# Minibinder variants against a bacterial response regulator

The target was a bacterial response regulator with CheY-like receiver, AAA-type ATPase and DNA-binding domains.

Target sequence: MSNPDRLLIVDDNEDILSTFYEFFNSLGYEVKTAADGFDALKILREKPDYFDCLITDLVMPNISGVGLISIVKNEFHNIKTIAMTGYGGHPGALASEARADIVIFKPVDLFKIERKVAELIGRKEN

Starting binder sequence: SPNFDPMAYAEELVEKFGGEVSEKFRKLLKEFIEKLEALPVGEGEYDLLEELLEAAKEELSQEEAIFLVDVVVEVIVKRQEAAQ

This is the structural model for those sequences.
């Protein structure tokens, strides 16, 4: 039996965080949320081997989603990364360097994003 | 590689992705890089980043602050990669 699949979801919009938490938790994921990239980094450093997947918005105060993904790819190699972004490009100049495993454009269909998460982390749903 | 140059890399990122950046931006960047180079790799970089976040919020526009933080995070990551 595999371990529970563990997600860190990062977005500065609390309605988005609550919606994603409720949805993924209802599907049996263990979910932690963070409201900005620096808080997310603190969580990751406290539990370095805990998470399977990071889902982050790219535009956030403090540490952006671009910066957070860069740190994760360098220090937390086993964590799969999904970036969420709006149409029309990214506000940050370095957004084109985002190295996420998957980029998803808003608005997102929650079932579609869950399928992408499951594929990335090898979750078995049969 | 043992010869990673953090300031040169930061300037490359600013040139490639930055428009015109303010003198305050360049001052904060230089000060950060100087402090970063005084640290052992893997020790204290994110505490130093927290200090920069506070200064950038006070001294720069929101757009410049976001860009500066993105640049220095890439420098931290690259410096750590180069040391492995």

Every statement about binding here rests on a prediction, and the structures too were computed rather than measured.

## Helix 4 and the neighbouring helices

The first design, Glu81Gln in binder helix 4, scored above the starting binder and became the parent sequence. Glu81 had only grazed target Asn74 and Arg99, and Gln81 still just brushed that asparagine. Elsewhere, binder Glu50 gained a salt bridge to target Lys42, but the contacts at position 81 did little to explain the improvement.

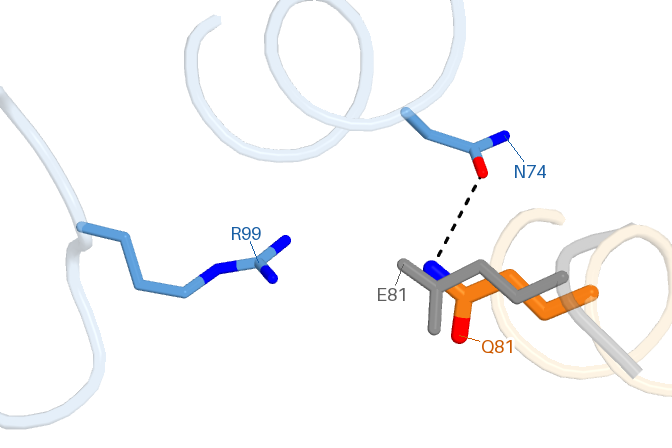
Glu81Gln near target Asn74 and Arg99, with the old side chain in gray, the new one in orange and target residues in blue. Here and below, any dashes link polar atoms that lie close in one sampled model; the description keeps to bonds found in a majority of the models.

Glu74Phe was predicted to be neutral and was not kept. The glutamate's hydrogen bond to target Ser70 gave way to a ring lying against target Val66, Ser70, Leu94, Glu97 and Ala98. The added packing may have been offset by losses, which included the Glu50 salt bridge and the contact between binder Val69 and target Ile63.

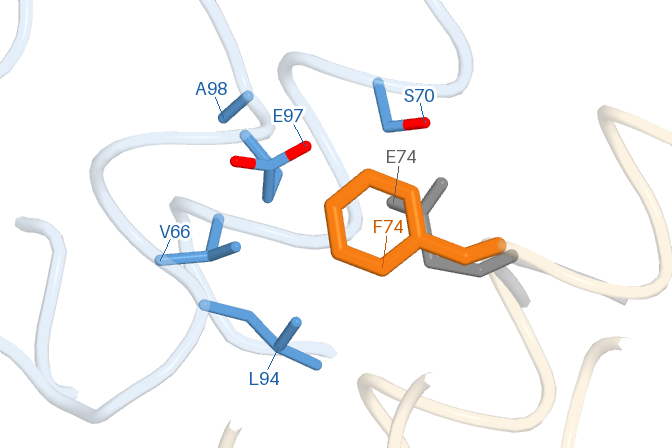
Glu74Phe among target Val66, Ser70, Leu94, Glu97 and Ala98.

With Phe17Val and Ile66Phe together, predicted affinity fell. In helix 1, Phe17 had rested on target Leu94 and Glu97, whereas the short valine hardly reached target Ala93. In helix 4, position 66 exchanged target His90 for Met60 and Pro61. Losing the ring at 17 was a plausible cost, though the two effects could not be separated.

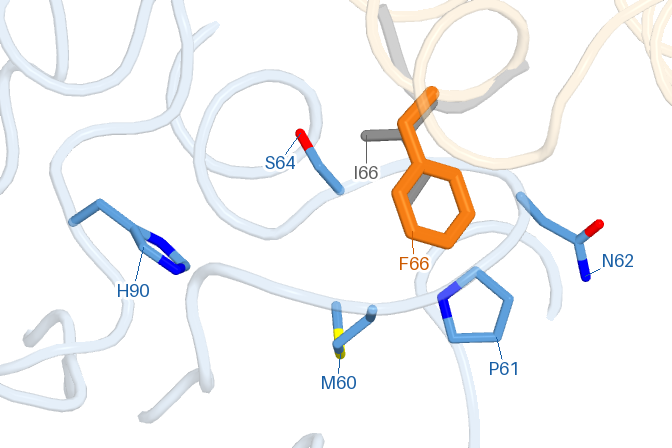
Ile66Phe beside target Met60, Pro61 and His90.

Phe67Met was expected to give a weaker binder. The helix 4 phenylalanine had touched target Gly92, while methionine found no lasting partner. A flat, rigid ring may cover this loop better than a flexible chain does.

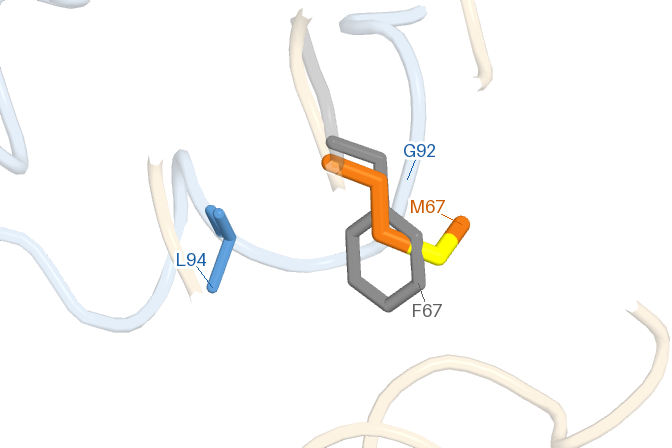
Phe67Met near target Gly92 and Leu94.

Pairing Glu50Arg with Glu74Phe raised predicted affinity, and both joined Gln81 in the parent sequence. In helix 3, Arg50 kept the contact with target Phe38 but gave up the salt bridge to Lys42. Phe74 covered target Val66, Ser70, Glu97 and Ala98, and binder Leu49 also reached Phe38. Since Phe74 alone had been neutral, arginine evidently helped in its presence, perhaps because a guanidinium group suits an aromatic neighbour. Whether it would have helped alone was not tested.

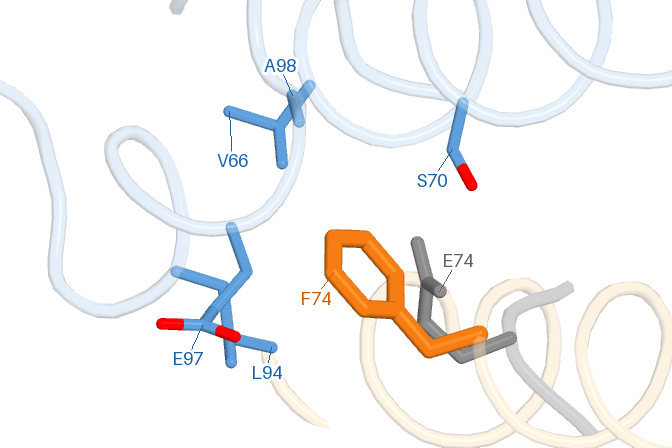
Glu74Phe in the double mutant, with target Val66, Ser70, Leu94, Glu97 and Ala98.

## The patches around target Leu94 and Ile71

The design carrying Phe17Tyr and Val77Ile scored far below the parent sequence. Tyr17 retained the ring's contacts with target Ala93, Leu94 and Glu97 and added a hydrogen bond to Glu97. In helix 4, Ile77 kept valine's partners, target Ile71 and Asn74, and added Ser70. These contacts did not account for the drop, and neither mutation could be blamed individually.

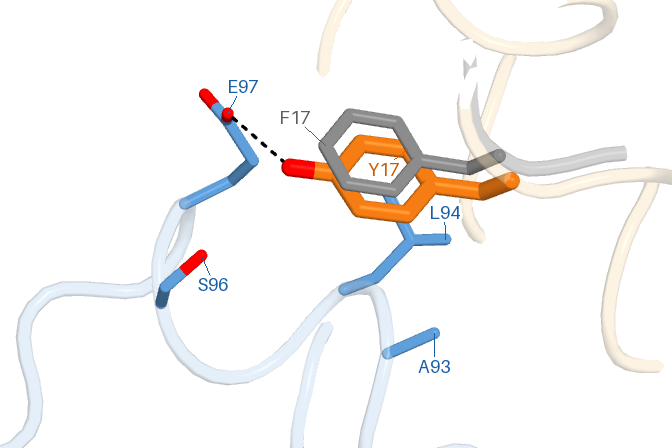
Phe17Tyr against target Ala93, Leu94, Ser96 and Glu97.

Phe17Leu, made by itself, was predicted to be strongly deleterious. Leucine held on to target Leu94 but lost Ala93 and Glu97. Being hydrophobic was apparently not enough here, and the patch seemed to need the breadth of a phenyl ring.

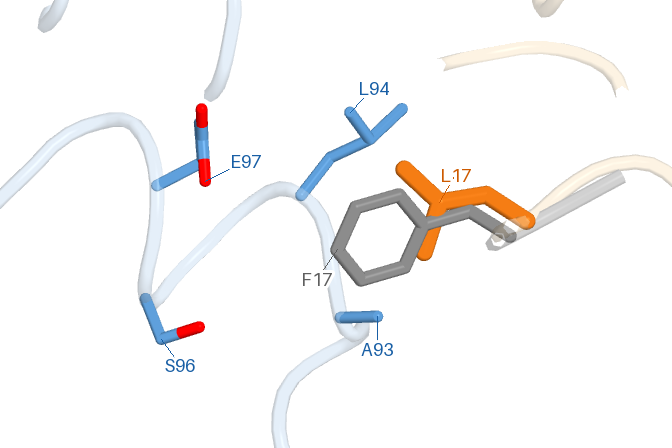
Phe17Leu with target Ala93, Leu94, Ser96 and Glu97.

Predicted affinity fell sharply with Val77Gln. Valine had sat against target Ile71 and Asn74, but the mutant could not be placed reliably on the target, so its contacts were unknown. A longer, polar side chain probably made a poor partner for the nonpolar Ile71.

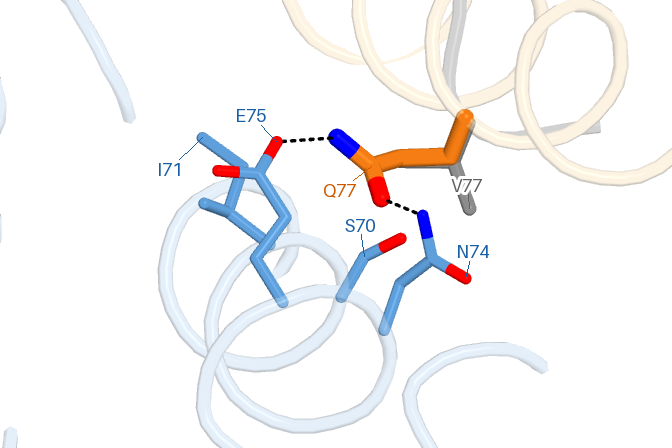
Val77Gln near target Ser70, Ile71, Asn74 and Glu75.

Combining Phe74Lys with Gln81His was expected to produce a much weaker binder. In the parent sequence, Phe74 had covered the patch around target Val66, and Gln81 had hydrogen-bonded to target Asn74. The modelled complex was too uncertain to show what replaced these contacts. Putting a charge on a partly nonpolar patch was a likely cost, although His81 may have contributed.

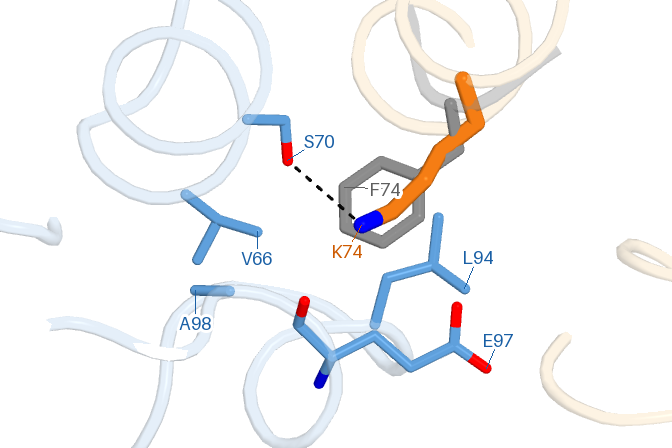
Phe74Lys with target Val66, Ser70, Leu94, Glu97 and Ala98.

## The surface around target Phe38 and Ile63

Tyr46Met together with Val73Ile was predicted to be beneficial, and both were carried forward. In helix 3, Tyr46 had leaned on target Arg45 and Ile71, whereas Met46 only skimmed Leu41 and Arg45. In helix 4, Ile73 kept valine's contacts with target Gly67 and Ile71 and extended to Ile63. Its extra carbon may have filled a hydrophobic gap, but no design tested either mutation alone.

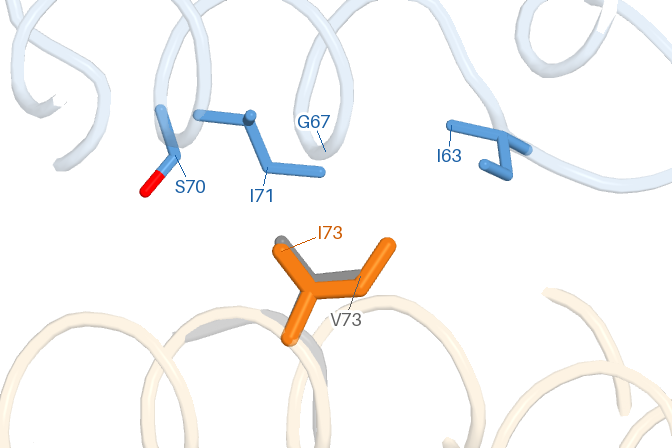
Val73Ile among target Ile63, Gly67, Ser70 and Ile71.

Leu53Val, in helix 3, scored above the parent sequence and was retained. Both side chains touched target Phe38 and Asn62, so the contacts offered no explanation. The smaller residue may simply have fitted the space more comfortably.

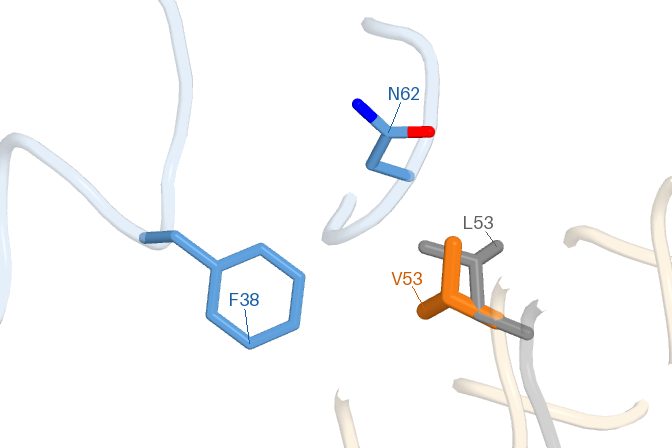
Leu53Val beside target Phe38 and Asn62.

## The middle of helix 4

Phe74Trp caused a large fall in predicted affinity. Phe74 now lay against target Val66, Ser70, Leu94 and Glu97, and tryptophan kept these neighbours, meeting Ser70 through a hydrogen bond. Binder Phe67, however, lost its contact with target Ala93. The bulkier indole may have disturbed the surrounding fit by more than a hydrogen bond could repay.

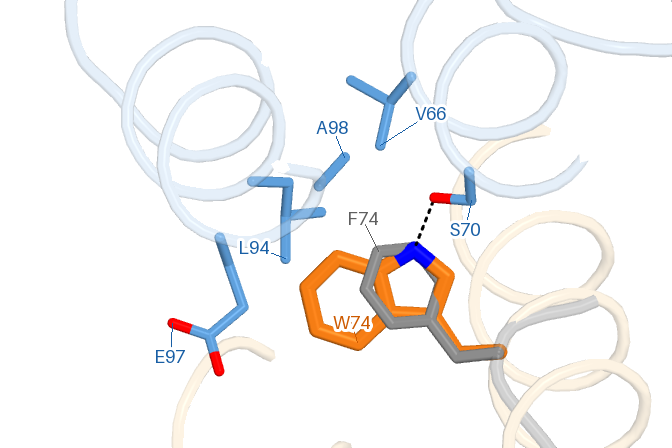
Phe74Trp among target Val66, Ser70, Leu94, Glu97 and Ala98.

The Phe74His design scored far below the parent sequence. Of phenylalanine's partners on the target, histidine kept only Leu94. Its smaller, more polar ring seemed unable to span the patch.

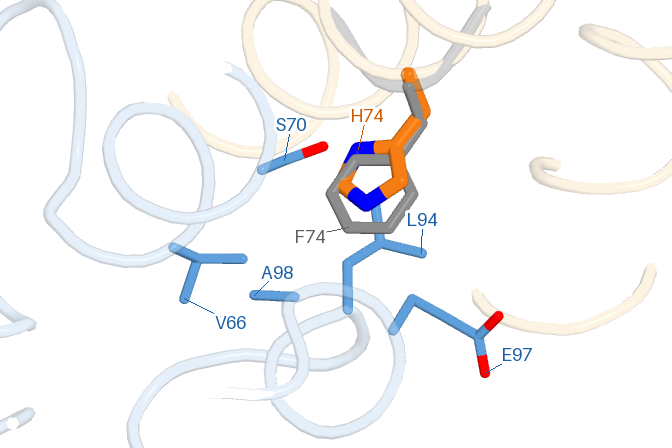
Phe74His with target Val66, Ser70, Leu94, Glu97 and Ala98.

Ile73His was predicted to be highly deleterious. Isoleucine had nestled against target Ile63, Gly67 and Ile71, and no trustworthy arrangement emerged for the mutant. A glycine flanked by isoleucines offers a shallow, greasy hollow, which probably suited an aliphatic side chain much better than a polar ring.

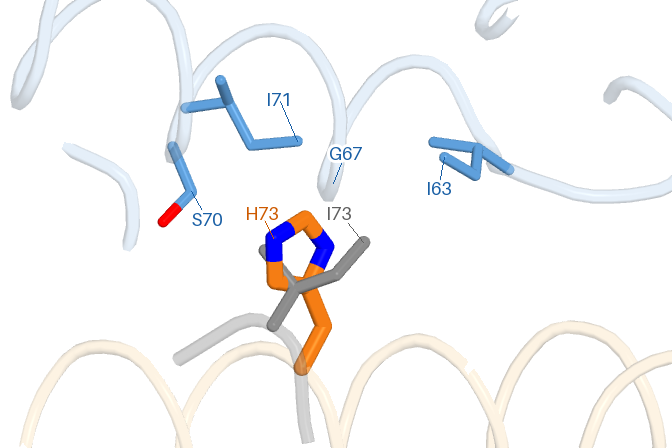
Ile73His near target Ile63, Gly67, Ser70 and Ile71.

When Phe74Asn was combined with Gln81Asn, predicted affinity dropped steeply. The binder's new Asn74 lost target Val66 and made only glancing contact with Ser70, Leu94 and Glu97, while binder Phe67 came away from target Ala93. Asn81 preserved the hydrogen bond to target Asn74. That pointed to the missing ring as the likelier cause, without isolating it.

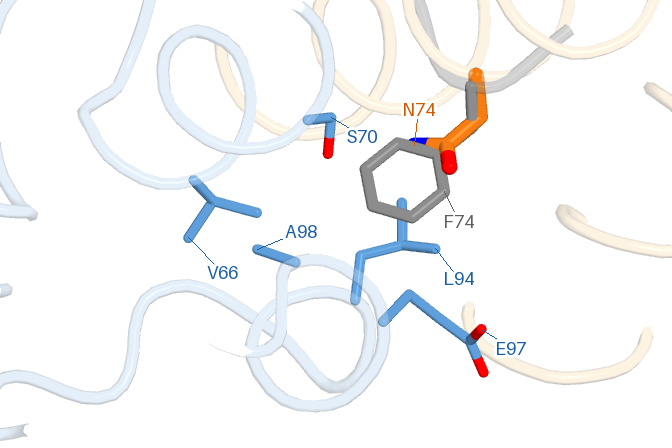
Phe74Asn with target Val66, Ser70, Leu94, Glu97 and Ala98.

A design with Arg50Val and Phe74Lys was expected to be a far weaker binder. Val50 still touched target Phe38, as arginine had. Lys74 reached target Leu94 and Glu97 but not Val66 or Ser70, and binder Val77 lost target Ile71. Both designs containing Lys74 fared badly, which suggested a poor match, although each carried a second mutation.

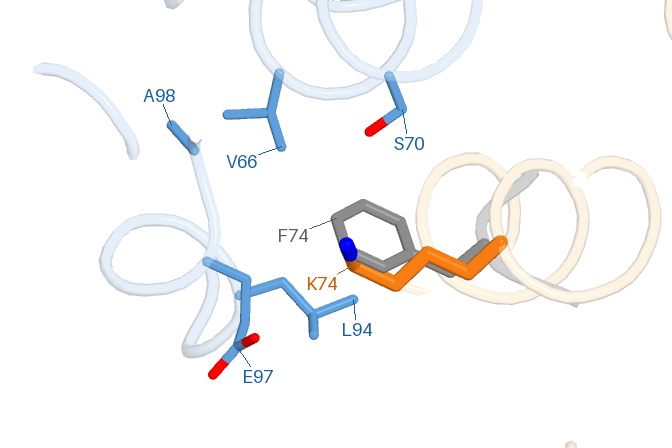
Phe74Lys in the design with Arg50Val, beside target Val66, Ser70, Leu94, Glu97 and Ala98.

## The interface as a whole

The best design was the one produced by Leu53Val. It carried Tyr46Met, Glu50Arg, Leu53Val, Val73Ile, Glu74Phe and Glu81Gln, scored far above the starting binder, and had a confidently predicted interface.

Final binder sequence: SPNFDPMAYAEELVEKFGGEVSEKFRKLLKEFIEKLEALPVGEGEMDLLRELVEAAKEELSQEEAIFLVDVVIFVIVKRQQAAQ

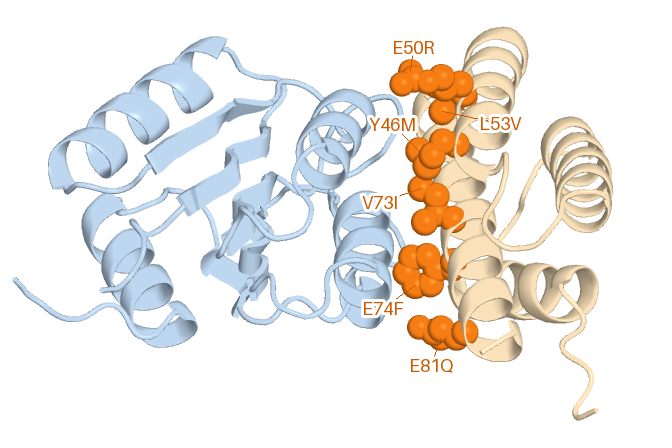
The final complex, with the target in pale blue, the binder in pale orange and side chains that differ from the start as orange spheres.

The predictions favored a closely fitted hydrophobic face on helix 4, supported by helix 1. Phenylalanine was preferred at binder positions 17, 67 and 74, all gathered around target Leu94. Phe74 was neutral when first introduced, yet every later design that replaced it scored far lower. Branched aliphatic residues suited the adjoining surface, with Ile73 over target Ile63, Gly67 and Ile71, and Val77 beside Ile71.

On helix 3, the favored combination placed Met46, Leu49, Arg50 and a compact Val53 around target Phe38. Polar residues completed the interface: binder Lys57 hydrogen-bonded to target Asn62, binder Asp70 to target Ser64, and binder Gln80 and Gln81 to target Asn74. Of these hydrogen-bonding positions only 81 was varied, and there the neutral amide scored above the acid.

The predictions argued against nonaromatic replacements at 17 or 67, polar side chains at 73 or 77, and a bulkier, more polar or charged substitute for Phe74. An added hydrogen bond was no guarantee of higher predicted affinity, and the size and shape of the nonpolar side chains appeared to matter more.